Q: The binder covers a helical surface, with glutamates set among nonpolar side chains, on the core-binding domain of the tyrosine recombinase XerA from Pyrococcus furiosus.

The target is: TLRSEVLEEFATYLELEGKSKNTIRMYTYFLSKFLEEGYSPTARDALRFLAKLRAKGYSIRSINLVVQALKAYFKFEG

The starting nanobody is: QLQLVESGGGLVQAGGSMRLSCAASGSIRRYLIGWHRQAPGKQRELVAAIIRHVTKYDDSVKGRFTISRDNTKNTVYLQMNSLKVEDTAVYYCARHYLYGGELLYYWGQGTQVTVSS

Computed backbone of the complex, before any changes:
Amino acid sequence: TLRSEVLEEFATYLELEGKSKNTIRMYTYFLSKFLEEGYSPTARDALRFLAKLRAKGYSIRSINLVVQALKAYFKFEG
Amino acid sequence: QLQLVESGGGLVQAGGSMRLSCAASGSIRRYLIGWHRQAPGKQRELVAAIIRHVTKYDDSVKGRFTISRDNTKNTVYLQMNSLKVEDTAVYYCARHYLYGGELLYYWGQGTQVTVSS
Repeated sequence: TLRSEVLEEFATYLELEGKSKNTIRMYTYFLSKFLEEGYSPTARDALRFLAKLRAKGYSIRSINLVVQALKAYFKFEG
Repeated sequence: QLQLVESGGGLVQAGGSMRLSCAASGSIRRYLIGWHRQAPGKQRELVAAIIRHVTKYDDSVKGRFTISRDNTKNTVYLQMNSLKVEDTAVYYCARHYLYGGELLYYWGQGTQVTVSS
């Protein structure tokens, strides 16, 4: 599907940037969740997603990881 | 199965320019394509890579080499300017891909670039 293709392309990009196997898995997981919500690569949608995760009880450490994942995705999308 | 064929190599004087081509047998629109090089007695090393609109370069070639692609011709190019003797190597194009979380490469046959002083 289109979402599956974006995730594969993003994972390959992360490998090019030198990210570890675990980081690639974690970043692609959170991007998958972001895209399932129908969000676009914008600051507004990033904030909406983070607020939802915070409301579900995600730790600050986890939220920071998601921020890094979304920043990488926004750079990939350009 | 995707085939990659490099061309454009040859002999060039230091300071000169050369353009390499990597022709693919099918669509490369969504693939990561990299140019690598291998000098005698050394390991193959990444020179430049492109995926969609994102490019990356080894520090030794930044400002001198430009990677680009033409999706309608299924071709990736490496424009090499201000060539140095140390750029002498066999240049390979490759599709980078992940399989089971491991980075793998599908290689072309290579093209020789020789820079004379």

How do they meet?

A: All structures and outcomes here are computed, not measured, with each effect coming from a comparison of predicted interfaces. Numbering runs sequentially along each chain, without an antibody scheme.

In the binder's CDR1, Arg30 rests on target Glu9, and Leu32 on target Thr12 and Leu16. CDR2 covers the target's Glu9, Tyr13, Leu16 and Phe76, while CDR3 reaches its Ala11, Thr12 and Glu15.

Q: What does changing binder Arg52 to Asn, in CDR2, do?

A: Computed binding stays about the same, so the starting design remains the current lead. The arginine forms a salt bridge with target Glu9 and lies against Phe76. The variant cannot be placed reliably, so contacts do not explain the tie.

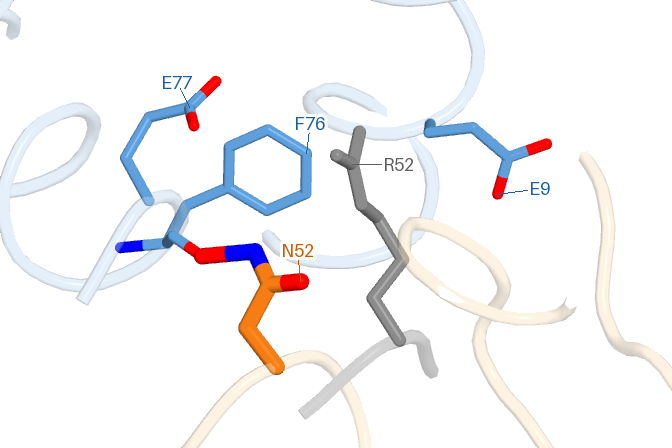
Arg52 to Asn, with the old side chain gray, the new one orange, and target Glu9, Phe76 and Glu77 blue. Here and below, any dashes link polar atoms that lie close in one sampled model; the text follows the consensus of the predictions, so the two can differ.

Q: And Val54 to Ile, in the same loop?

A: Computed binding goes up, making this the current lead. Valine touches target Tyr13, and isoleucine reaches Lys75 as well. Its extra carbon probably improves the nonpolar fit, although binder Lys56 loses a hydrogen bond to the backbone of target Leu16.

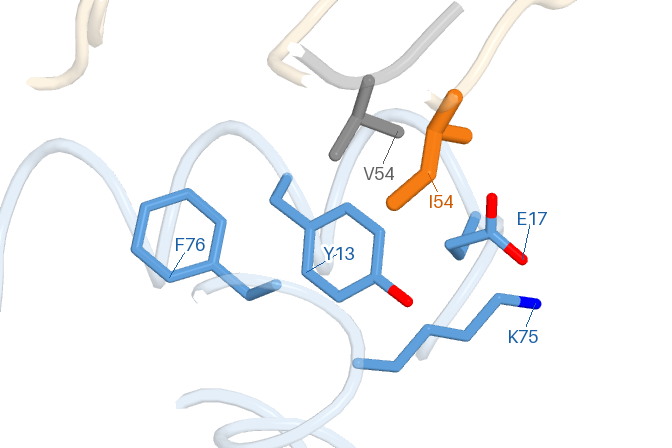
Val54 to Ile, beside target Tyr13, Glu17, Lys75 and Phe76.

Q: What about Tyr97 to Val with Tyr99 to Thr, in CDR3?

A: The pair sends computed binding up, and both are kept. Tyr97 only grazes target Thr12, and Tyr99 has no stable partner, whereas Val97 sits against target Glu8 and Thr99 hydrogen-bonds to it. Binder His53 gains a hydrogen bond to the backbone of target Lys75. Binder Leu98 now reaches target Ile24 and bonds through its own backbone to Thr12. Smaller side chains may let the loop settle closer, but neither replacement can be credited alone.

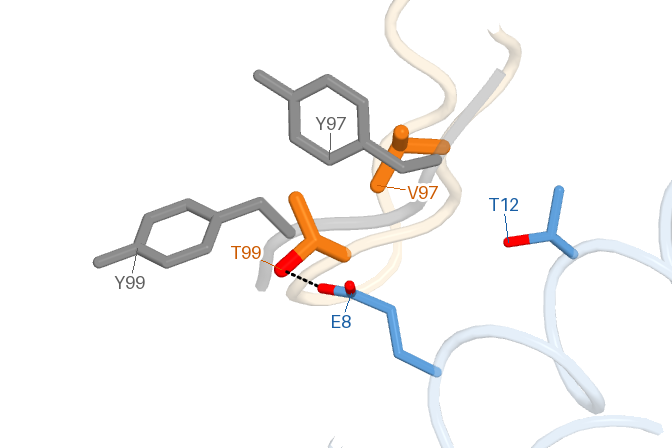
Tyr97 to Val and Tyr99 to Thr, near target Glu8 and Thr12.

Q: How does Ile51 to Glu fare with Arg95 to Tyr?

A: Computed binding goes down sharply, and the variant is dropped. In the current lead, CDR2's Ile51 nestles against target Tyr13 and Phe76, and CDR3's Arg95 forms a salt bridge with target Glu8. The variant has no dependable pose. Putting a charge against aromatic rings and removing an ion pair could both be costly.

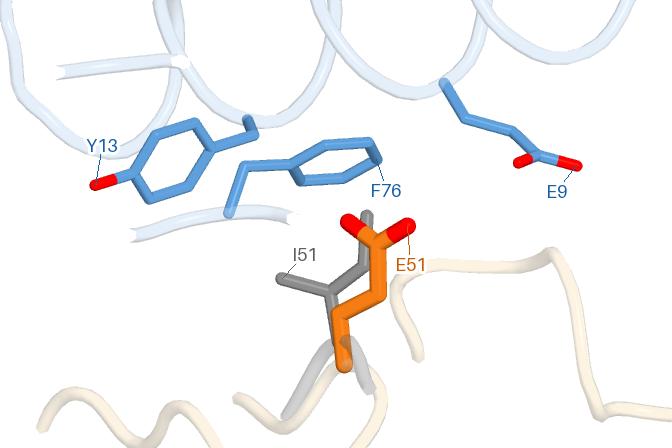
Ile51 to Glu, laid onto the earlier design's pose, with target Glu9, Tyr13 and Phe76.

Q: Suppose Arg30 to Asn in CDR1 comes with Leu98 to Tyr and Thr99 to Ile in CDR3?

A: Computed binding goes up, and all three enter the current lead. Asn30 still touches target Glu9, without the salt bridge arginine makes there. Tyr98 keeps leucine's contacts with target Ala11, Thr12 and Ile24 and adds Glu15. Ile99 lacks threonine's hydrogen bond to target Glu8, while the backbone of binder Gly101 gains one to target Lys21. The ring's broader coverage may help offset the lost polar contacts.

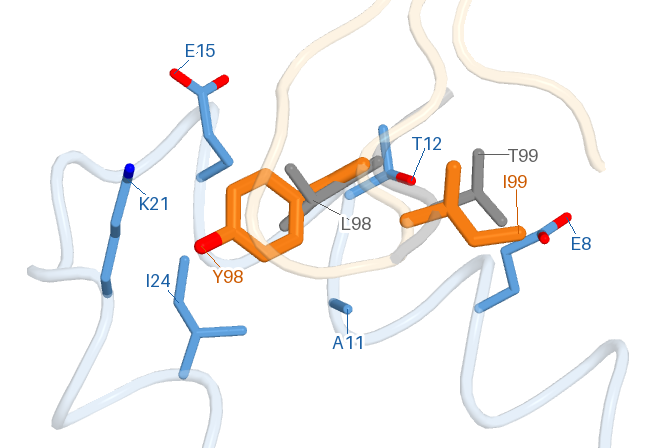
Leu98 to Tyr and Thr99 to Ile, with target Glu8, Ala11, Thr12, Glu15, Lys21 and Ile24.

Q: What if position 97 goes back, Val97 to Tyr?

A: Computed binding is essentially unchanged, so valine stays. Both residues lie against target Glu8, and tyrosine adds a hydrogen bond to it. Binder Ile51 also picks up target Glu9, but binder Arg95 loses its bridge to Glu8. The gains and the loss may cancel.

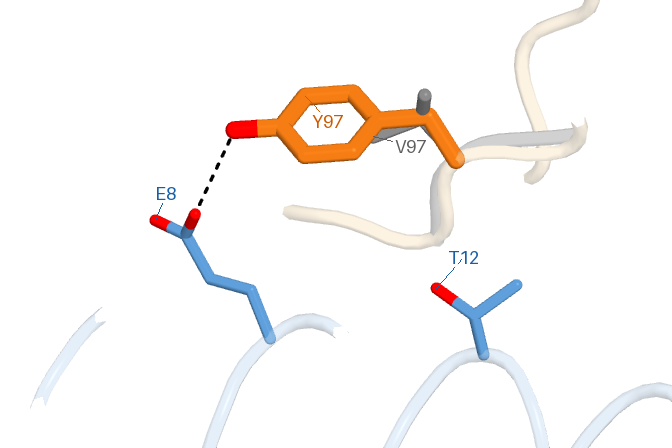
Val97 to Tyr, next to target Glu8 and Thr12.

Q: And His53 to Ile in CDR2, plus Gly101 to Tyr in CDR3?

A: Computed binding goes a long way down, and neither is kept. Ile53 cannot make histidine's hydrogen bond to the backbone of target Lys75, and only brushes Gly78. Tyr101 reaches target Arg25, but the bond to Lys21 disappears. Binder Arg95 and Val97 also let go of target Glu8, and binder Tyr98 loses its backbone bond to target Thr12. Bulk in place of glycine may unseat CDR3, though the histidine's loss could matter too.

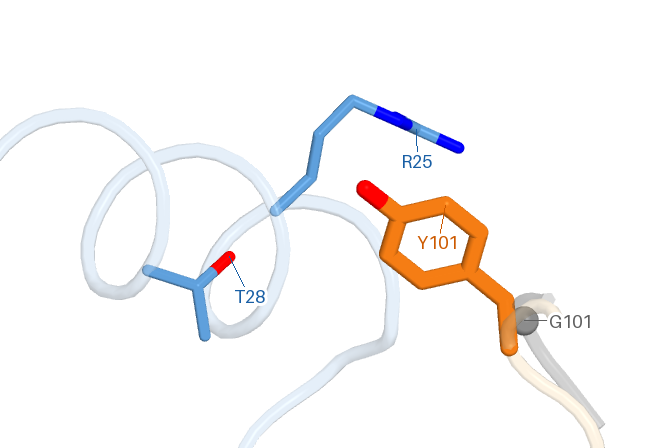
Gly101 to Tyr, by target Arg25 and Thr28.

Q: What comes of Ala49 to Ile and Lys56 to Ile in CDR2, together with Gly101 to Trp?

A: Computed binding goes down steeply, so the current lead stands. Ile49 makes less contact with target Leu16 than alanine does. Ile56 still touches that leucine but loses lysine's hydrogen bond to its backbone. Trp101 spreads over target Ile24, Arg25 and Thr28 in place of the bond to Lys21.

Some packing appears on target Glu9 and Glu77, yet binder Asn30, Leu32 and Arg95 part from target Glu9, Leu16 and Glu8, respectively. The new contacts seem a poor trade, with no single replacement clearly to blame.

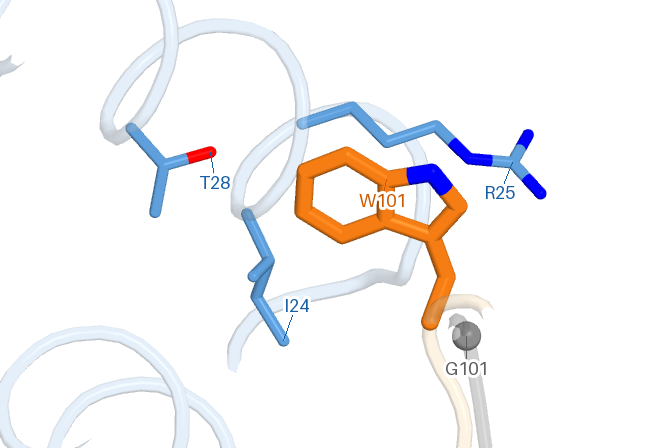
Gly101 to Trp, with target Ile24, Arg25 and Thr28.

Q: How about one replacement in each loop: Leu32 to Val, Arg52 to Pro and Gly101 to Tyr?

A: Computed binding goes down, and the variant is set aside. The binder shifts on the target. Val32 keeps target Thr12 but swaps Leu16 for Glu8 and Glu9. Pro52 touches target Glu9, without arginine's bridges to Glu9 and Glu77 or its contact with Phe76. Tyr101 meets target Tyr29 instead of Lys21.

Binder Leu46 moves onto target Glu15 and Leu16, binder Ala49 leaves Leu16, and binder Ile51 slides from target Tyr13 to Glu9. So much movement obscures the individual effects.

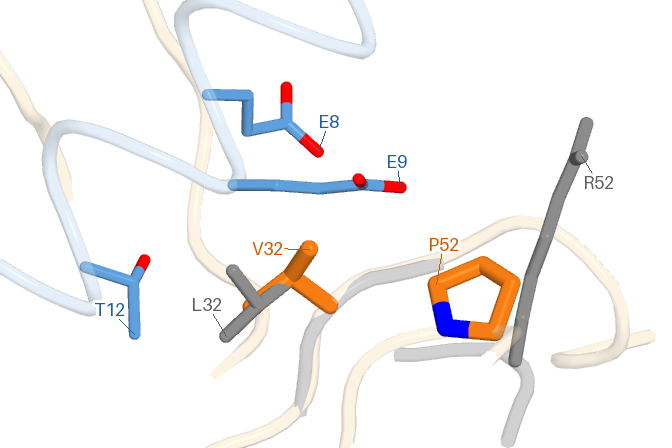
Leu32 to Val and Arg52 to Pro, with the old binder laid onto the new pose, near target Glu8, Glu9 and Thr12.

Q: What happens when Arg52 to Asn is paired with Leu103 to Lys, in CDR3?

A: Computed binding goes far down, and both are discarded. No trustworthy pose emerges. Arg52's bridges to target Glu9 and Glu77 are no longer possible, and lysine replaces a leucine that rests on target Glu15. Asn52 alone makes little difference in the starting design, so either Lys103 is costly or Arg52 matters more in the current lead, or both.

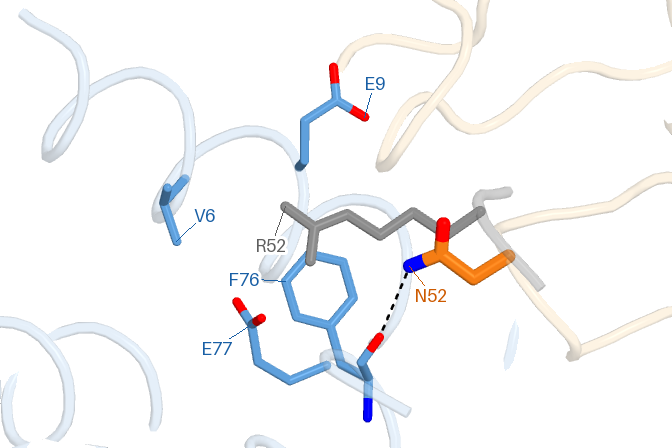
Arg52 to Asn, among target Val6, Glu9, Phe76 and Glu77.

Q: And Ile99 to Thr with Glu102 to Gln, both in CDR3?

A: With these, computed binding goes up, giving a new current lead. Either residue at 99 only skims target Glu8. Gln102 loses glutamate's faint contact with target Lys21, and binder Gly101 loses its hydrogen bond to that lysine. The contacts do not explain the gain, though shedding a negative charge might suit a surface rich in glutamates.

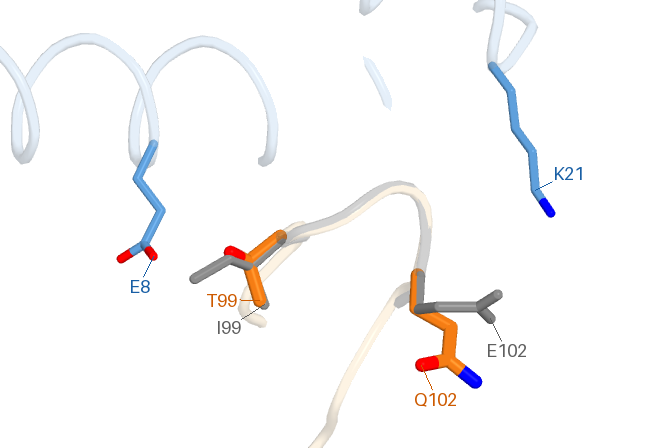
Ile99 to Thr and Glu102 to Gln, with target Glu8 and Lys21.

Q: What does Arg52 to Phe do alone?

A: It takes computed binding down, so arginine stays. Phenylalanine preserves the contact with target Phe76 but cannot form the bridges to Glu9 and Glu77. Binder Thr99 gains packing and a hydrogen bond at target Glu8, apparently too little to compensate. The charge seems useful here, where arginine reaches Glu77 as it does not in the starting design.

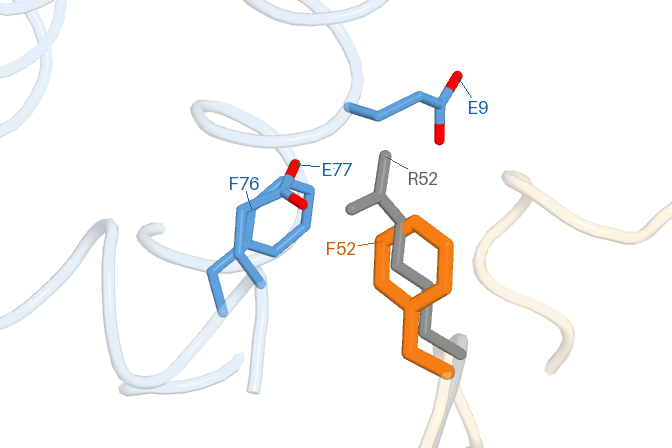
Arg52 to Phe, facing target Glu9, Phe76 and Glu77.

Q: And Arg95 to His?

A: Computed binding goes down here too, and arginine is retained. Histidine, shorter and mostly uncharged, loses the bridge to target Glu8 and finds no lasting partner. That loss is the likely cost. The Val97 to Tyr variant tolerates it, perhaps because its tyrosine supplies another polar bond to Glu8.

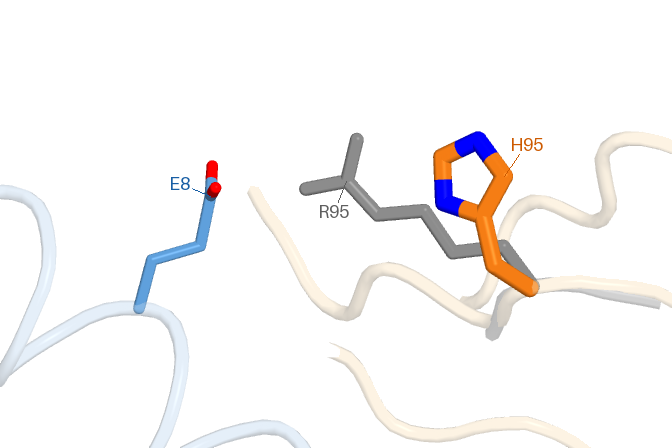
Arg95 to His, opposite target Glu8.

Q: What about Leu32 to Phe in CDR1 with His96 to Tyr in CDR3?

A: Computed binding goes down by a wide margin, leaving the current lead in place. Leu32 fits against target Thr12 and Leu16, and His96 lightly touches the same threonine. Larger rings might crowd that spot, but the variant's placement is too uncertain to tell.

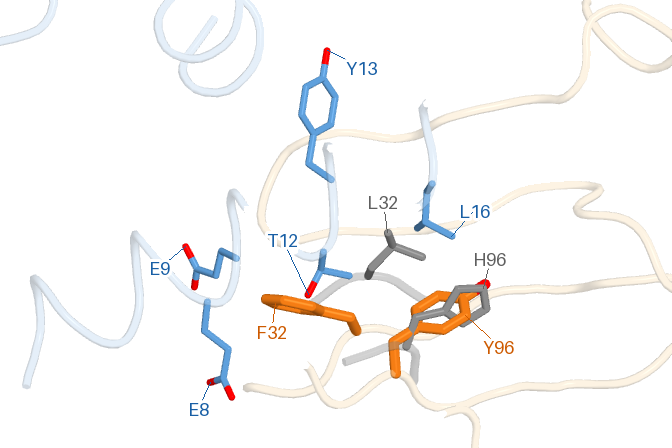
Leu32 to Phe and His96 to Tyr, with target Glu8, Glu9, Thr12, Tyr13 and Leu16.

Q: How does Tyr98 to Val compare?

A: Computed binding goes down, so tyrosine remains. Valine holds on to target Ala11, Thr12 and Glu15, including the backbone hydrogen bond, but falls short of Ile24. At target Glu8, binder Arg95 loses its bridge while binder Thr99 gains a hydrogen bond. Leucine and tyrosine can both reach Ile24, which suggests that length matters here.

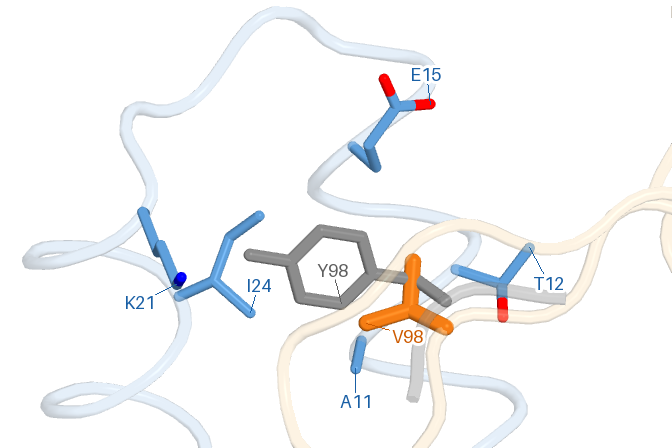
Tyr98 to Val, with target Ala11, Thr12, Glu15, Lys21 and Ile24.

Q: And Leu103 to Ser?

A: Serine brings computed binding down and is not kept. It trades leucine's packing on target Glu15 for a hydrogen bond. Binder His96 also bonds to Glu15, and binder Thr99 touches and bonds to target Glu8. Such bonds compete with water, so they may be worth less than a nonpolar cover over the glutamate's carbon chain.

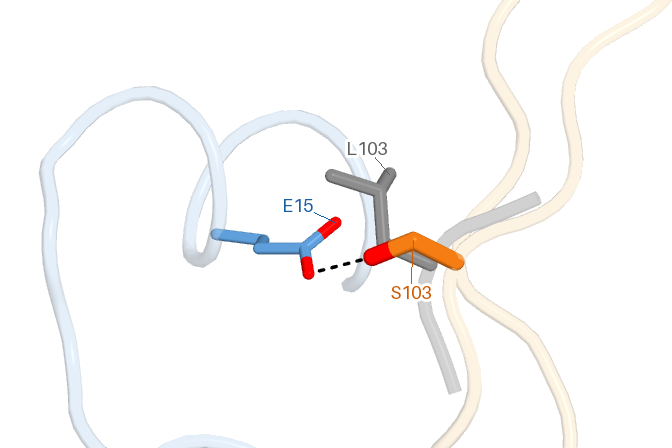
Leu103 to Ser, beside target Glu15.

Q: What follows from Asn30 to Ser, Tyr98 to Arg and Gly101 to Trp?

A: Computed binding goes down heavily, and none is carried forward. In the current lead, Asn30 touches target Glu9, Tyr98 spans target Ala11, Thr12, Glu15 and Ile24, and Gly101 just brushes target Lys21. The variant has no reliable pose, so losing the ring and crowding the loop are only possible causes.

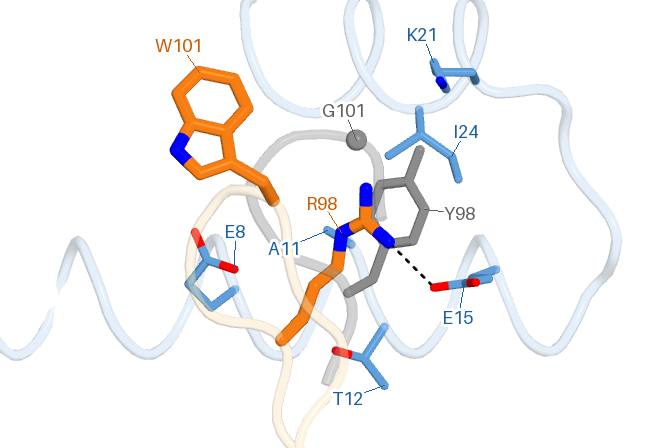
Tyr98 to Arg and Gly101 to Trp, with target Glu8, Ala11, Thr12, Glu15, Lys21 and Ile24.

Q: Which variant ranks highest overall?

A: The one that differs from the start by Arg30 to Asn, Val54 to Ile, Tyr97 to Val, Leu98 to Tyr, Tyr99 to Thr and Glu102 to Gln. Its computed binding is far above the starting design's, and its interface is predicted with confidence.

Its sequence is: QLQLVESGGGLVQAGGSMRLSCAASGSIRNYLIGWHRQAPGKQRELVAAIIRHITKYDDSVKGRFTISRDNTKNTVYLQMNSLKVEDTAVYYCARHVYTGGQLLYYWGQGTQVTVSS

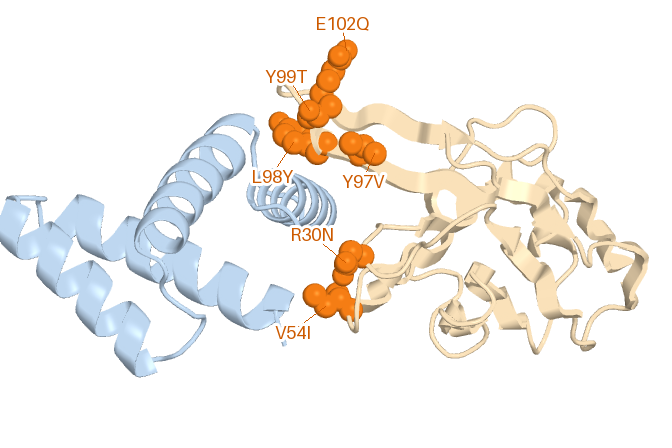
The whole final complex, with the target pale blue, the binder pale orange and side chains that differ from the start as orange spheres.

Q: So what does this target want from a binder?

A: The predictions favor nonpolar packing supported by positive charges. The binder's Ile51 and Ile54 cover target Tyr13, its Leu32 and small Ala49 meet target Leu16, and its Leu103 lies on target Glu15. A large side chain such as tyrosine at binder position 98 stretches from target Thr12 to Ile24.

Among the polar contacts, binder Arg52 pairs with target Glu9 and Glu77, Arg95 with target Glu8, and Lys56 with target Glu17, while binder His53 bonds to the backbone of target Lys75. Single replacements give the clearest support for Arg52, Ile54, Arg95, Tyr98 and Leu103.

In this design, the predictions disfavor removing those arginines, shortening residue 98, or giving up packing at 103 for a hydrogen bond. A charge at 51, larger rings at 32 and 96, and an aromatic in place of Gly101 also look best avoided, though each appears only alongside other replacements.